An arginine on a helix of the target, a DUF86 domain-containing protein from Aurantimonadaceae, was the landmark of this site, where two loops of the starting nanobody met. Nearby lay a nonpolar patch bordered by acidic side chains. All structures here were computed rather than measured, so every effect on binding should be read as a prediction.

Target sequence: MADLLRSLVKWCRETEGLLAEAPDEIFAQSRLHELALSKAVEQVGELCGRLLLKYPSFAEQNEALELQAAYGMRNRLGHGYDDIIVQIVVNTGRHDIPALRAAVERILTDAGEPLS

Starting nanobody: QVQLVESGGGLVQAGGSLRLSCAASGRTFMNLAKGWFRQAPGKEREFVAAIVSFGSIQYYADSVKGRFTISRDNAKNTVYLQMNSLKPEDTAVYYCAAGWSANVDEEKEENYDYWGQGTQVTVSS

Predicted starting complex, target first:
């Protein structure tokens, strides 16, 4: 479980790092930036789905992490839903992903686990 | 336990507007997908709108797109349905609903675990 949580922190940080280097408009104008960001957010959702499958008791005890909703985002990105536009992915990375990262980091540190 | 209470229904003339509210308890509500469903007399209950928690993505039935807006206020544990350009066919009992599985598939009634009592909306011609 701790390794999976560390991987989740890593991909949250990757997402935040992509957004820290560019204004929002770049993600609408550059396919390279859009694909990189979408893949990073998709990976966050994928890892949330793995937590749900492998550790259902952890998922139940940590509803505030929104693991089901993050997995739902991964599914929508993977299926190319028309309602997922680049601005939604950018807003997710700027607001939802930092909150998720901070919560997972707290869980790891409270358990005496390294973040990396 | 989540309890949902709808308000804001009433009688309105065609072309008018109403804003429905759904107040709830607990932080668990904030993490649930939230939806509005409606049931006209003699018809099956149908999906109207939803908002999922992660990403705050909004979904609408085709019949209400461009006229209705779903939103939420996490500080008040409340979800809203702003209904503009109302038509007689919008007449129904409107239900607020919330569920974990609705975060993955928002239009399916069975994915909502918590339901309000409903509020009547009547649109006169």
């Amino acid at each position: 479980m701790a390794d999976l949580l560390r991987s989740l922190v890593k991909w949250c940080r990757e997402t935040e790092g992509l957004l820290a280097e560019a204004p929002d408009e770049i993600f609408a104008q550059s396919r390279l930036h859009e694909l990189a960001l979408s893949k990073a957010v998709e990976q966050v959702g994928e890892l949330c789905g793995r937590l749900l499958l492998k550790y259902p008791s952890f998922a139940e005890q940590n509803e505030a992490l929104e693991l089901q909703a993050a997995y739902g985002m991964r599914n929508r990105l993977g299926h190319g839903y028309d309602d997922i536009i680049v601005q939604i992915v950018v807003n997710t990375g700027r607001h939802d992903i930092p909150a998720l990262r901070a919560a997972v980091e707290r869980i790891l540190t409270d358990a005496g686990e390294p973040l990396s | 336990q989540v309890q949902l209470v709808e308000s804001g229904g009433g009688l309105v003339q065609a072309g008018g507007s109403l804003r429905l509210s759904c107040a709830a308890s607990g932080r668990t509500f904030m993490n649930l997908a939230k939806g509005w469903f409606r049931q006209a007399p003699g018809k099956e209950r149908e999906f109207v709108a939803a908002i999922v928690s992660f990403g705050s993505i909004q979904y609408y039935a085709d019949s209400v797109k461009g006229r209705f807006t779903i939103s939420r206020d996490n500080a008040k544990n409340t979800v809203y349905l702003q209904m503009n350009s109302l038509k007689p066919e919008d007449t129904a009992v409107y239900y607020c609903a919330a569920g974990w599985s609705a975060n993955v598939d928002e239009e399916k009634e069975e994915n909502y675990d918590y339901w309000g009592q409903g509020t009547q909306v009547t649109v006169s011609s």

Residues are numbered sequentially along each chain, not by an antibody scheme. At the start, the binder's CDR1 loop lay against target Glu63 and Glu66, CDR2 covered the nonpolar patch around target Met73, and CDR3 reached target Gln68 and the arginine, Arg76. Each design was made from the best one so far, called the template.

## Design 1: T28K, W100Y, E106S

The substitutions T28K in CDR1 and W100Y and E106S in CDR3 had a strongly negative predicted effect. Binder Thr28 had grazed target Glu63, Trp100 had rested on target Gln68, and Glu106 had formed a salt bridge with target Arg76. The variant could not be placed reliably. Tyrosine preserved an aromatic ring, whereas serine removed the charge that paired with the arginine, a plausible cause of the loss.

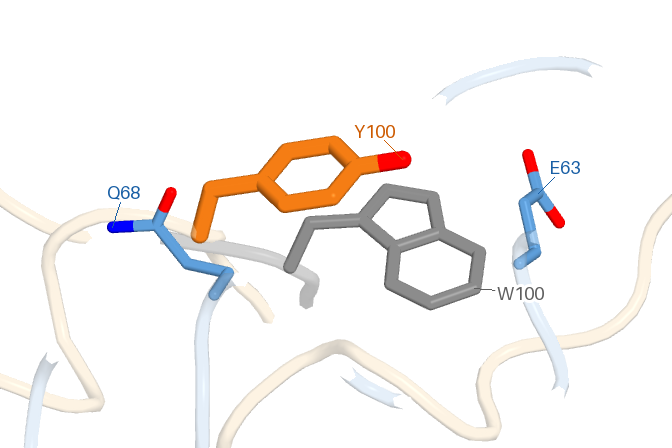
W100Y near target Glu63 and Gln68, with the old side chain gray, the new one orange and target residues blue. Here and below, any dashes link polar atoms that lie close in one sampled model; the description keeps to bonds found in a majority of the models.

## Design 2: R27F, G55S, A102V

Together, R27F, G55S and A102V were predicted to destabilize the complex greatly, and no dependable binding mode emerged. Binder Arg27 and Ala102 had made no lasting contact, but the backbone of Gly55 in CDR2 had hydrogen-bonded to target Asp96. Glycine permits backbone angles that other residues disfavor, so serine may have disturbed that bond.

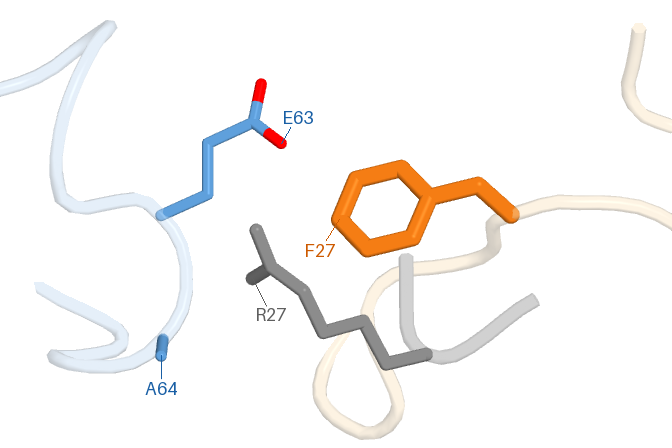
R27F on the template's pose, near target Glu63 and Ala64.

## Design 3: S53H, G55L, D105E

For S53H, G55L and D105E, the predicted effect was negative. Binder Ser53 had brushed target Glu66, Ala69 and Asp96, while Asp105 in CDR3 had no regular partner. Two larger side chains in CDR2 may have hindered its backbone from reaching target Asp96, though the new contacts were too uncertain to tell.

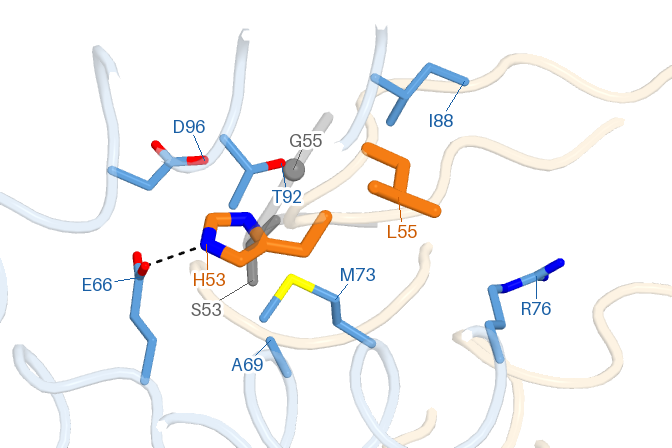
G55L and S53H among target Glu66, Ala69, Met73 and Asp96.

## Design 4: N31D, A102S, N103K

N31D in CDR1, with A102S and N103K in CDR3, was predicted to stabilize the complex, and this design became the template. Binder Asn31 had touched target Glu66 and hydrogen-bonded to the backbone of Glu63. Asp31 instead bonded to the target backbone at Leu67, Gln68 and Ala69, while lying against Glu66 and Gln68. The first turn of a helix exposes backbone NH groups, which probably suited a carboxylate well.

Binder Ser102 gained packing and hydrogen bonds with target Gln68, plus a backbone bond to target Asn75, and its neighbor Ser101 settled against the same glutamine. Binder Lys103 kept the backbone bond to target Arg76. Either loop could have supplied the gain.

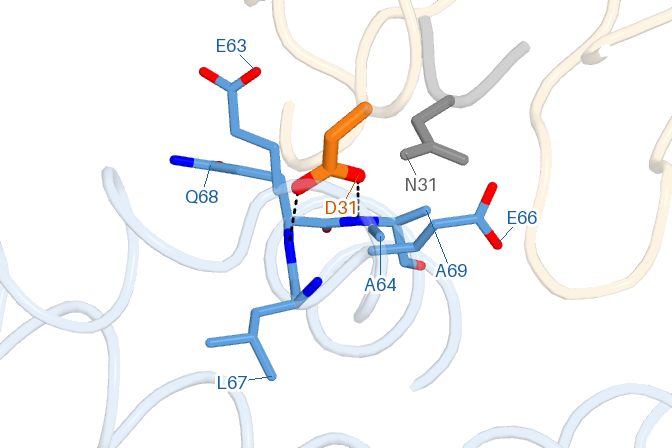
N31D beside target Glu63, Glu66, Leu67, Gln68 and Ala69.

## Design 5: D31N, F54I, G55N

A large negative effect was predicted for D31N, F54I and G55N. Binder Phe54 had sat against target Ala69, Ala70, Met73, Thr92, Asp96, Ile97 and Leu100, a mostly nonpolar surface that isoleucine would probably fill less well than a broad ring. However, the binder also lost the Asp31 charge and the flexibility of Gly55, and without a trustworthy structure the causes remained entangled.

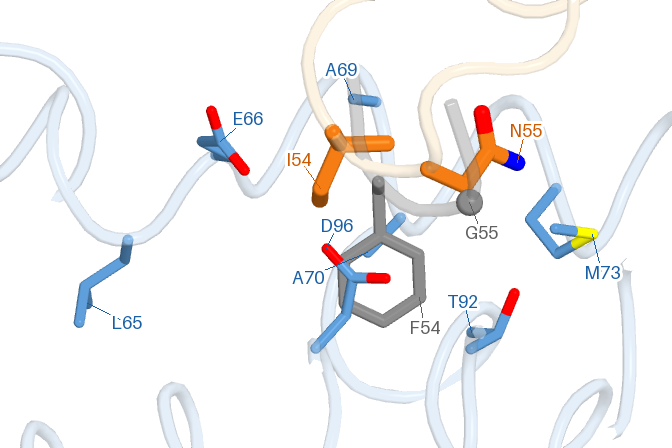
F54I and G55N on the template's pose, near target Ala69, Met73 and Asp96.

## Design 6: D31R, S102I, V104F

D31R, S102I and V104F were predicted to destabilize the complex severely, leaving its arrangement unclear. Arginine brought a positive charge to the start of the target helix, where a negative one is generally preferred. Isoleucine removed the binder's hydroxyl near target Gln68, and phenylalanine added bulk where binder Val104 had fitted against target Arg76 and Tyr81. Any of these could have contributed.

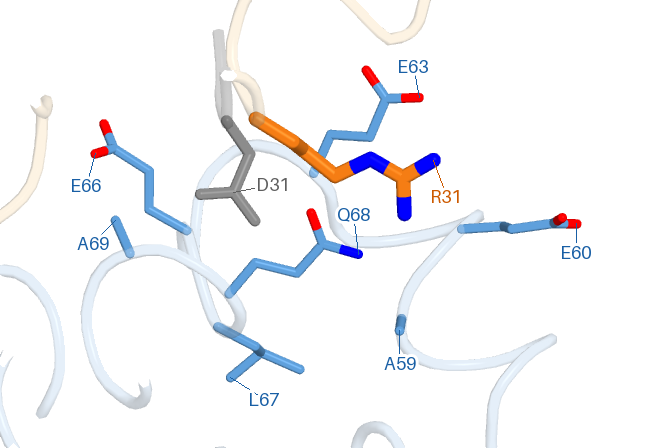
D31R near target Glu63, Glu66, Leu67 and Gln68.

## Design 7: S102G, V104T, E106R

The CDR3 substitutions S102G, V104T and E106R gave a sharply negative predicted effect. Binder Glu106 had paired with target Arg76 but also lay near the like charge of target Asp83. Reversing its charge may have exchanged a useful salt bridge for repulsion from the arginine. The other changes removed a side chain beside target Gln68 and put a polar group near target Tyr81. No credible placement was found.

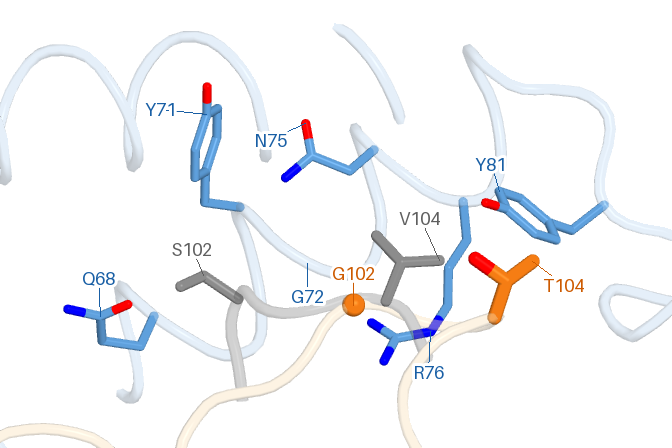
S102G and V104T on the template's pose, near target Gln68, Arg76 and Tyr81.

## Design 8: R27E, E106F

Pairing R27E with E106F was predicted to be highly destabilizing. Phenylalanine could not replace the salt bridge to target Arg76, and binder position 27, formerly in faint contact with target Glu60 and Glu63, now shared their charge. Both changes plausibly worsened the electrostatic match, although the variant's contacts were unresolved.

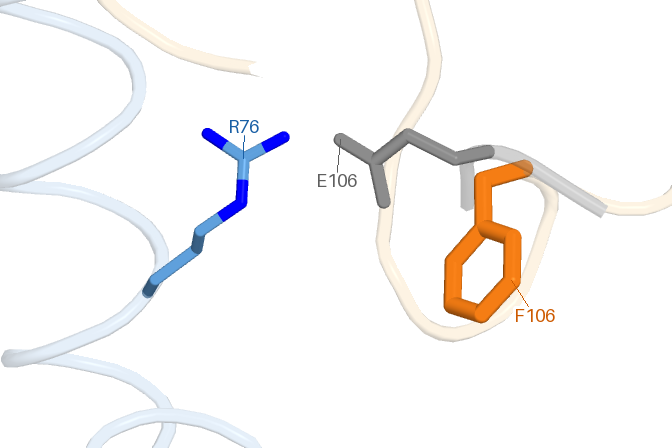
E106F on the template's pose, beside target Arg76.

## Design 9: D31T, F54I

With D31T and F54I, the predicted effect was strongly negative and the binder's position uncertain. Threonine lacked the carboxylate that had faced the target backbone from Leu67 to Ala69, and isoleucine lacked the ring that had covered target Met73. Unlike design 5, this one retained binder Gly55, which was not enough to preserve the interface.

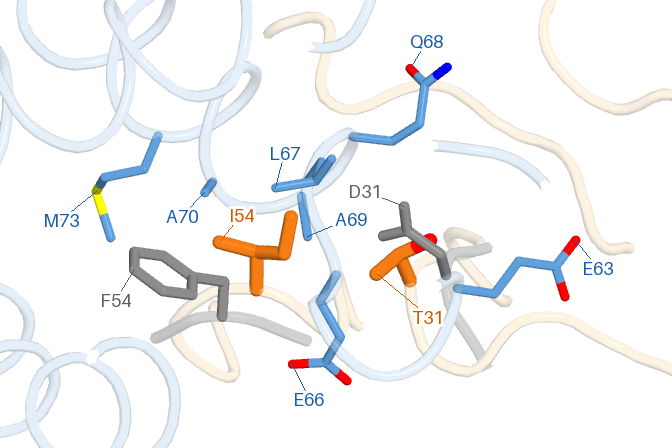
F54I and D31T on the template's pose, near target Leu67, Ala69 and Met73.

## Design 10: D31G, Y59E, V104L

The combination of D31G, Y59E and V104L was predicted to destabilize the complex greatly. Binder Tyr59 in CDR2 had hydrogen-bonded to target Arg76 and Asp83. Glutamate might attract the first but repel the second, and it offered no ring for packing. Binder Gly31 had no side chain to cap the target helix, while Leu104 altered the shape facing target Tyr81. No reliable structure distinguished these explanations.

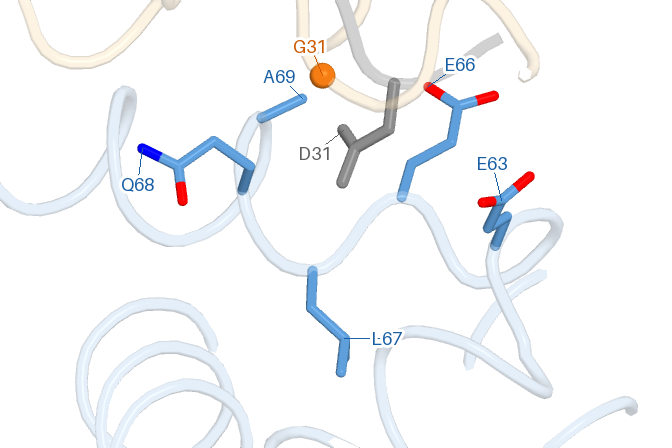
D31G beside target Glu66, Leu67, Gln68 and Ala69.

## Design 11: D31G, G55S, S102I

D31G, G55S and S102I had a large negative predicted effect and yielded no convincing complex. Each loop had a hydrogen-bonding residue replaced: CDR1 at the start of the target helix, CDR2 at target Asp96, and CDR3 at target Gln68 and Asn75. Such bonds depend on precise geometry, so several disturbances may have added up.

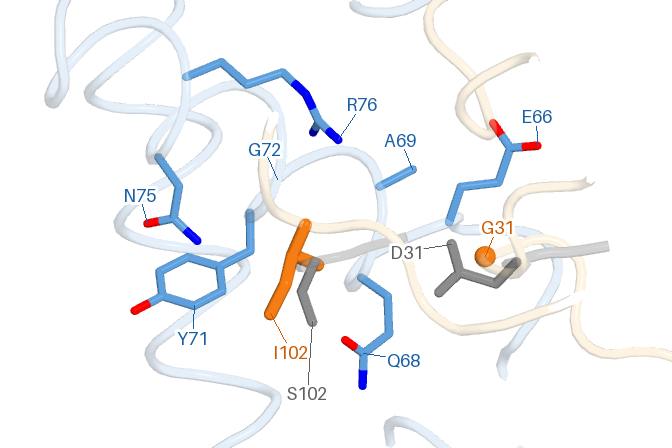
S102I and D31G on the template's pose, near target Glu66, Gln68 and Asn75.

## Design 12: M30P, F54L

Strong destabilization was predicted for M30P with F54L. Binder Met30 had leaned on target Ala64, and proline may have distorted CDR1 by restricting its backbone. Leucine kept binder position 54 nonpolar but may have covered the patch around target Met73 less fully than phenylalanine. The variant's own contacts could not be established.

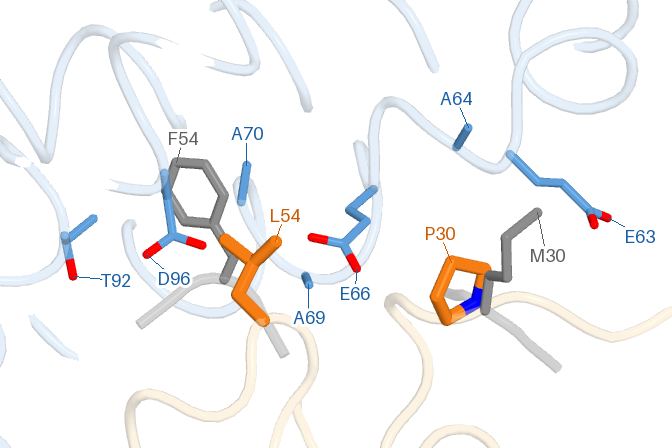
F54L and M30P on the template's pose, near target Ala64, Ala70 and Thr92.

## Design 13: D31M, F54N, E106D

The predicted effect of D31M, F54N and E106D was heavily negative, with no clear binding mode. Methionine was a poor partner for the target's backbone NH groups, and asparagine offered a polar amide to the nonpolar patch. Aspartate preserved the charge at binder position 106, but its shorter side chain may not have reached target Arg76.

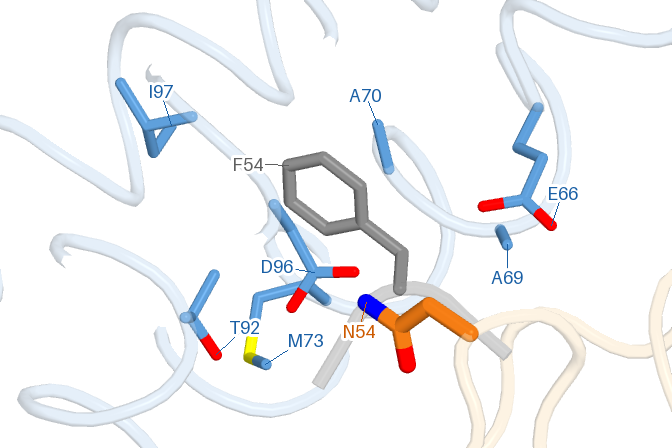
F54N on the template's pose, among target Ala69, Ala70, Met73 and Ile97.

## Design 14: R27K, Y59H, S102L

R27K, Y59H and S102L were predicted to destabilize the complex severely. Binder Ser102 had nestled against target Gln68 and Tyr71, where leucine may have been too large. Histidine may also have fallen short of tyrosine's bonds to target Arg76 and Asp83, whereas lysine conserved a peripheral charge. The new geometry remained undetermined.

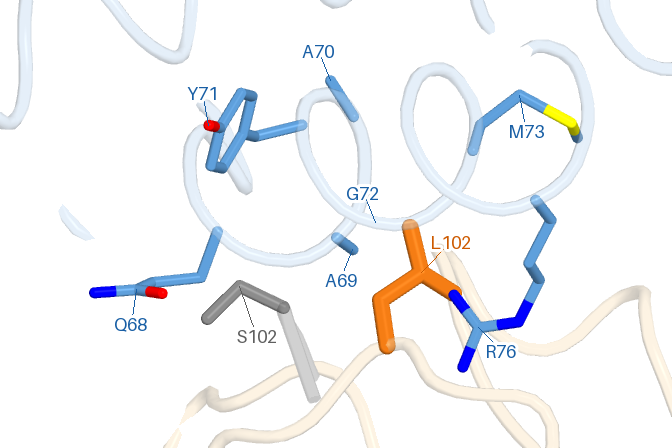
S102L on the template's pose, near target Gln68, Tyr71 and Gly72.

## Design 15: R27N, Y59W

For R27N and Y59W, the predicted effect was positive, and both entered the template. Binder Trp59 kept a hydrogen bond to target Asp83 and lay against target Arg76, to which tyrosine had hydrogen-bonded. An indole offers both an NH donor and a broad face for arginine, which may explain the fit. Binder Asn27 only grazed target Glu63 and no longer reached Glu60, but its contribution was not isolated.

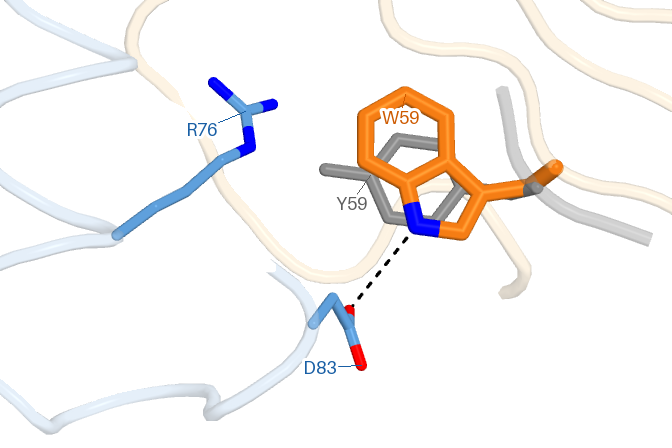
Y59W beside target Arg76 and Asp83.

## Design 16: M30G, I57S, W59Y

M30G, I57S and W59Y produced a strongly negative predicted effect and no dependable placement. Binder Met30 had touched target Ala64 and made a backbone bond to Glu63, while binder Ile57 had covered target Met73, Ile84 and Ile88. Since earlier templates had accommodated Tyr59, the loss of these two nonpolar side chains seemed the likelier source of so large a change.

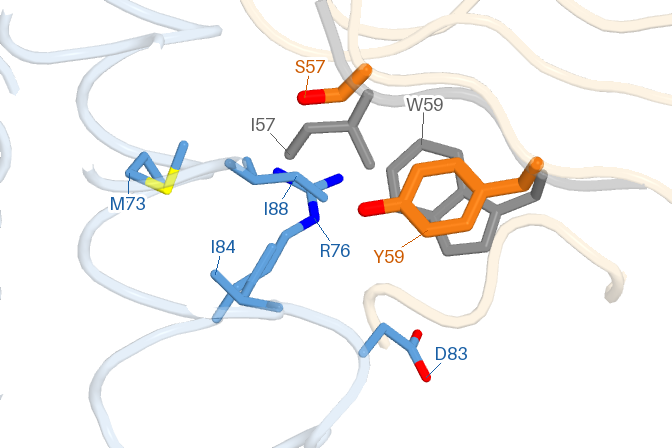
I57S and W59Y on the template's pose, near target Met73, Arg76, Asp83 and Ile88.

## Design 17: W100Y, S102A, K103N

W100Y, S102A and K103N, all in CDR3, were predicted to stabilize the complex and were carried forward. Binder Tyr100 rested on target Gln68 as tryptophan had. Binder Ala102 gave up serine's bonds to that glutamine but retained packing with target Tyr71 and the backbone bond to Asn75. Meanwhile, binder Ser101 gained a backbone bond to target Gln68, and Asn103 kept the one to target Arg76.

These contacts did not clearly explain the gain. Positions 102 and 103 had returned to their starting residues, however, suggesting that N31D was the durable part of design 4. Likewise, W100Y now seemed an unlikely cause of the loss in design 1.

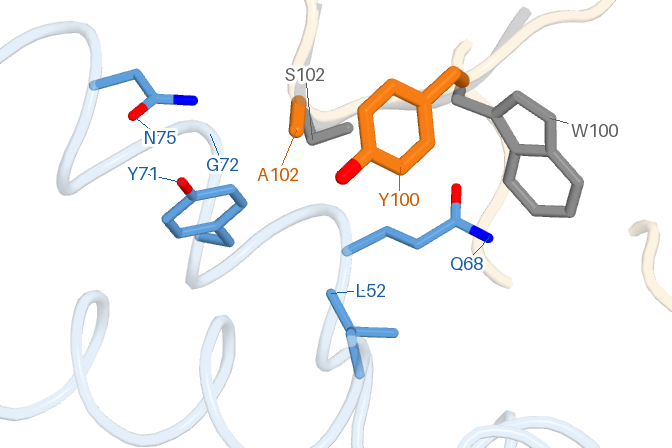
S102A and W100Y near target Gln68, Tyr71 and Asn75.

## Design 18: G55T, I57L

The CDR2 pair G55T and I57L was predicted to destabilize the complex greatly, and the binder could not be positioned with confidence. Threonine may have strained the backbone that bonded to target Asp96, while leucine changed the branching of the side chain against target Ile88. The template was retained.

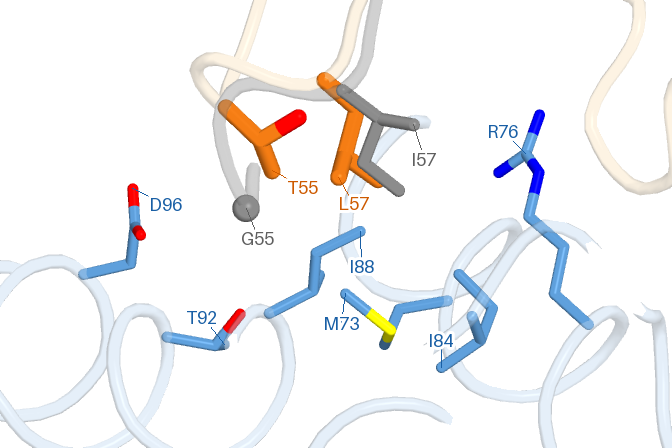
G55T and I57L on the template's pose, near target Met73, Ile88 and Asp96.

## What the target favored

Design 17 was the best overall, differing from the start by R27N, N31D, Y59W and W100Y. Their combined predicted effect was strongly positive, although confidence in the modeled interface was only moderate.

Final nanobody: QVQLVESGGGLVQAGGSLRLSCAASGNTFMDLAKGWFRQAPGKEREFVAAIVSFGSIQWYADSVKGRFTISRDNAKNTVYLQMNSLKPEDTAVYYCAAGYSANVDEEKEENYDYWGQGTQVTVSS

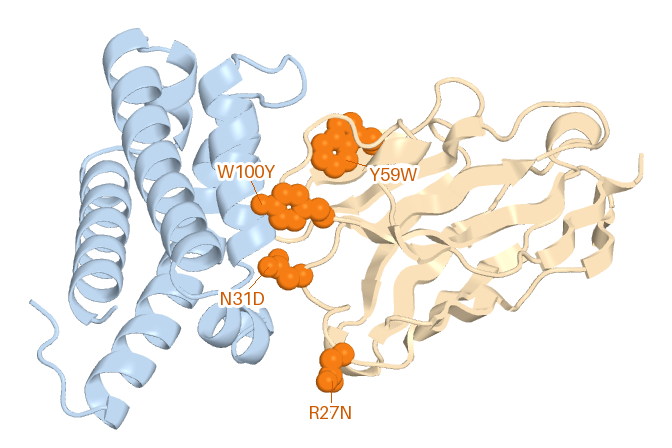
The whole final complex, with the target pale blue, the binder pale orange and side chains that differ from the start as orange spheres.

The predictions favored a nonpolar center in CDR2, with the ring of binder Phe54 on the patch around target Met73, Ile57 against target Ile88, and a flexible Gly55 bonding to target Asp96. Around that center, they favored an aspartate at binder position 31 to cap the target helix, a tryptophan at 59 spanning target Arg76 and Asp83, and a glutamate at 106 paired with the same arginine. In CDR3, the preferred arrangement placed an aromatic residue at 100 on target Gln68, a small alanine or serine at 102 beside target Tyr71, and valine at 104 against target Arg76.

The predictions disfavored designs that replaced binder Phe54, Gly55 or Glu106, removed the carboxylate at 31, or put a bulky side chain at 102. Because substitutions always came in groups, each of these preferences remained an inference from recurring patterns.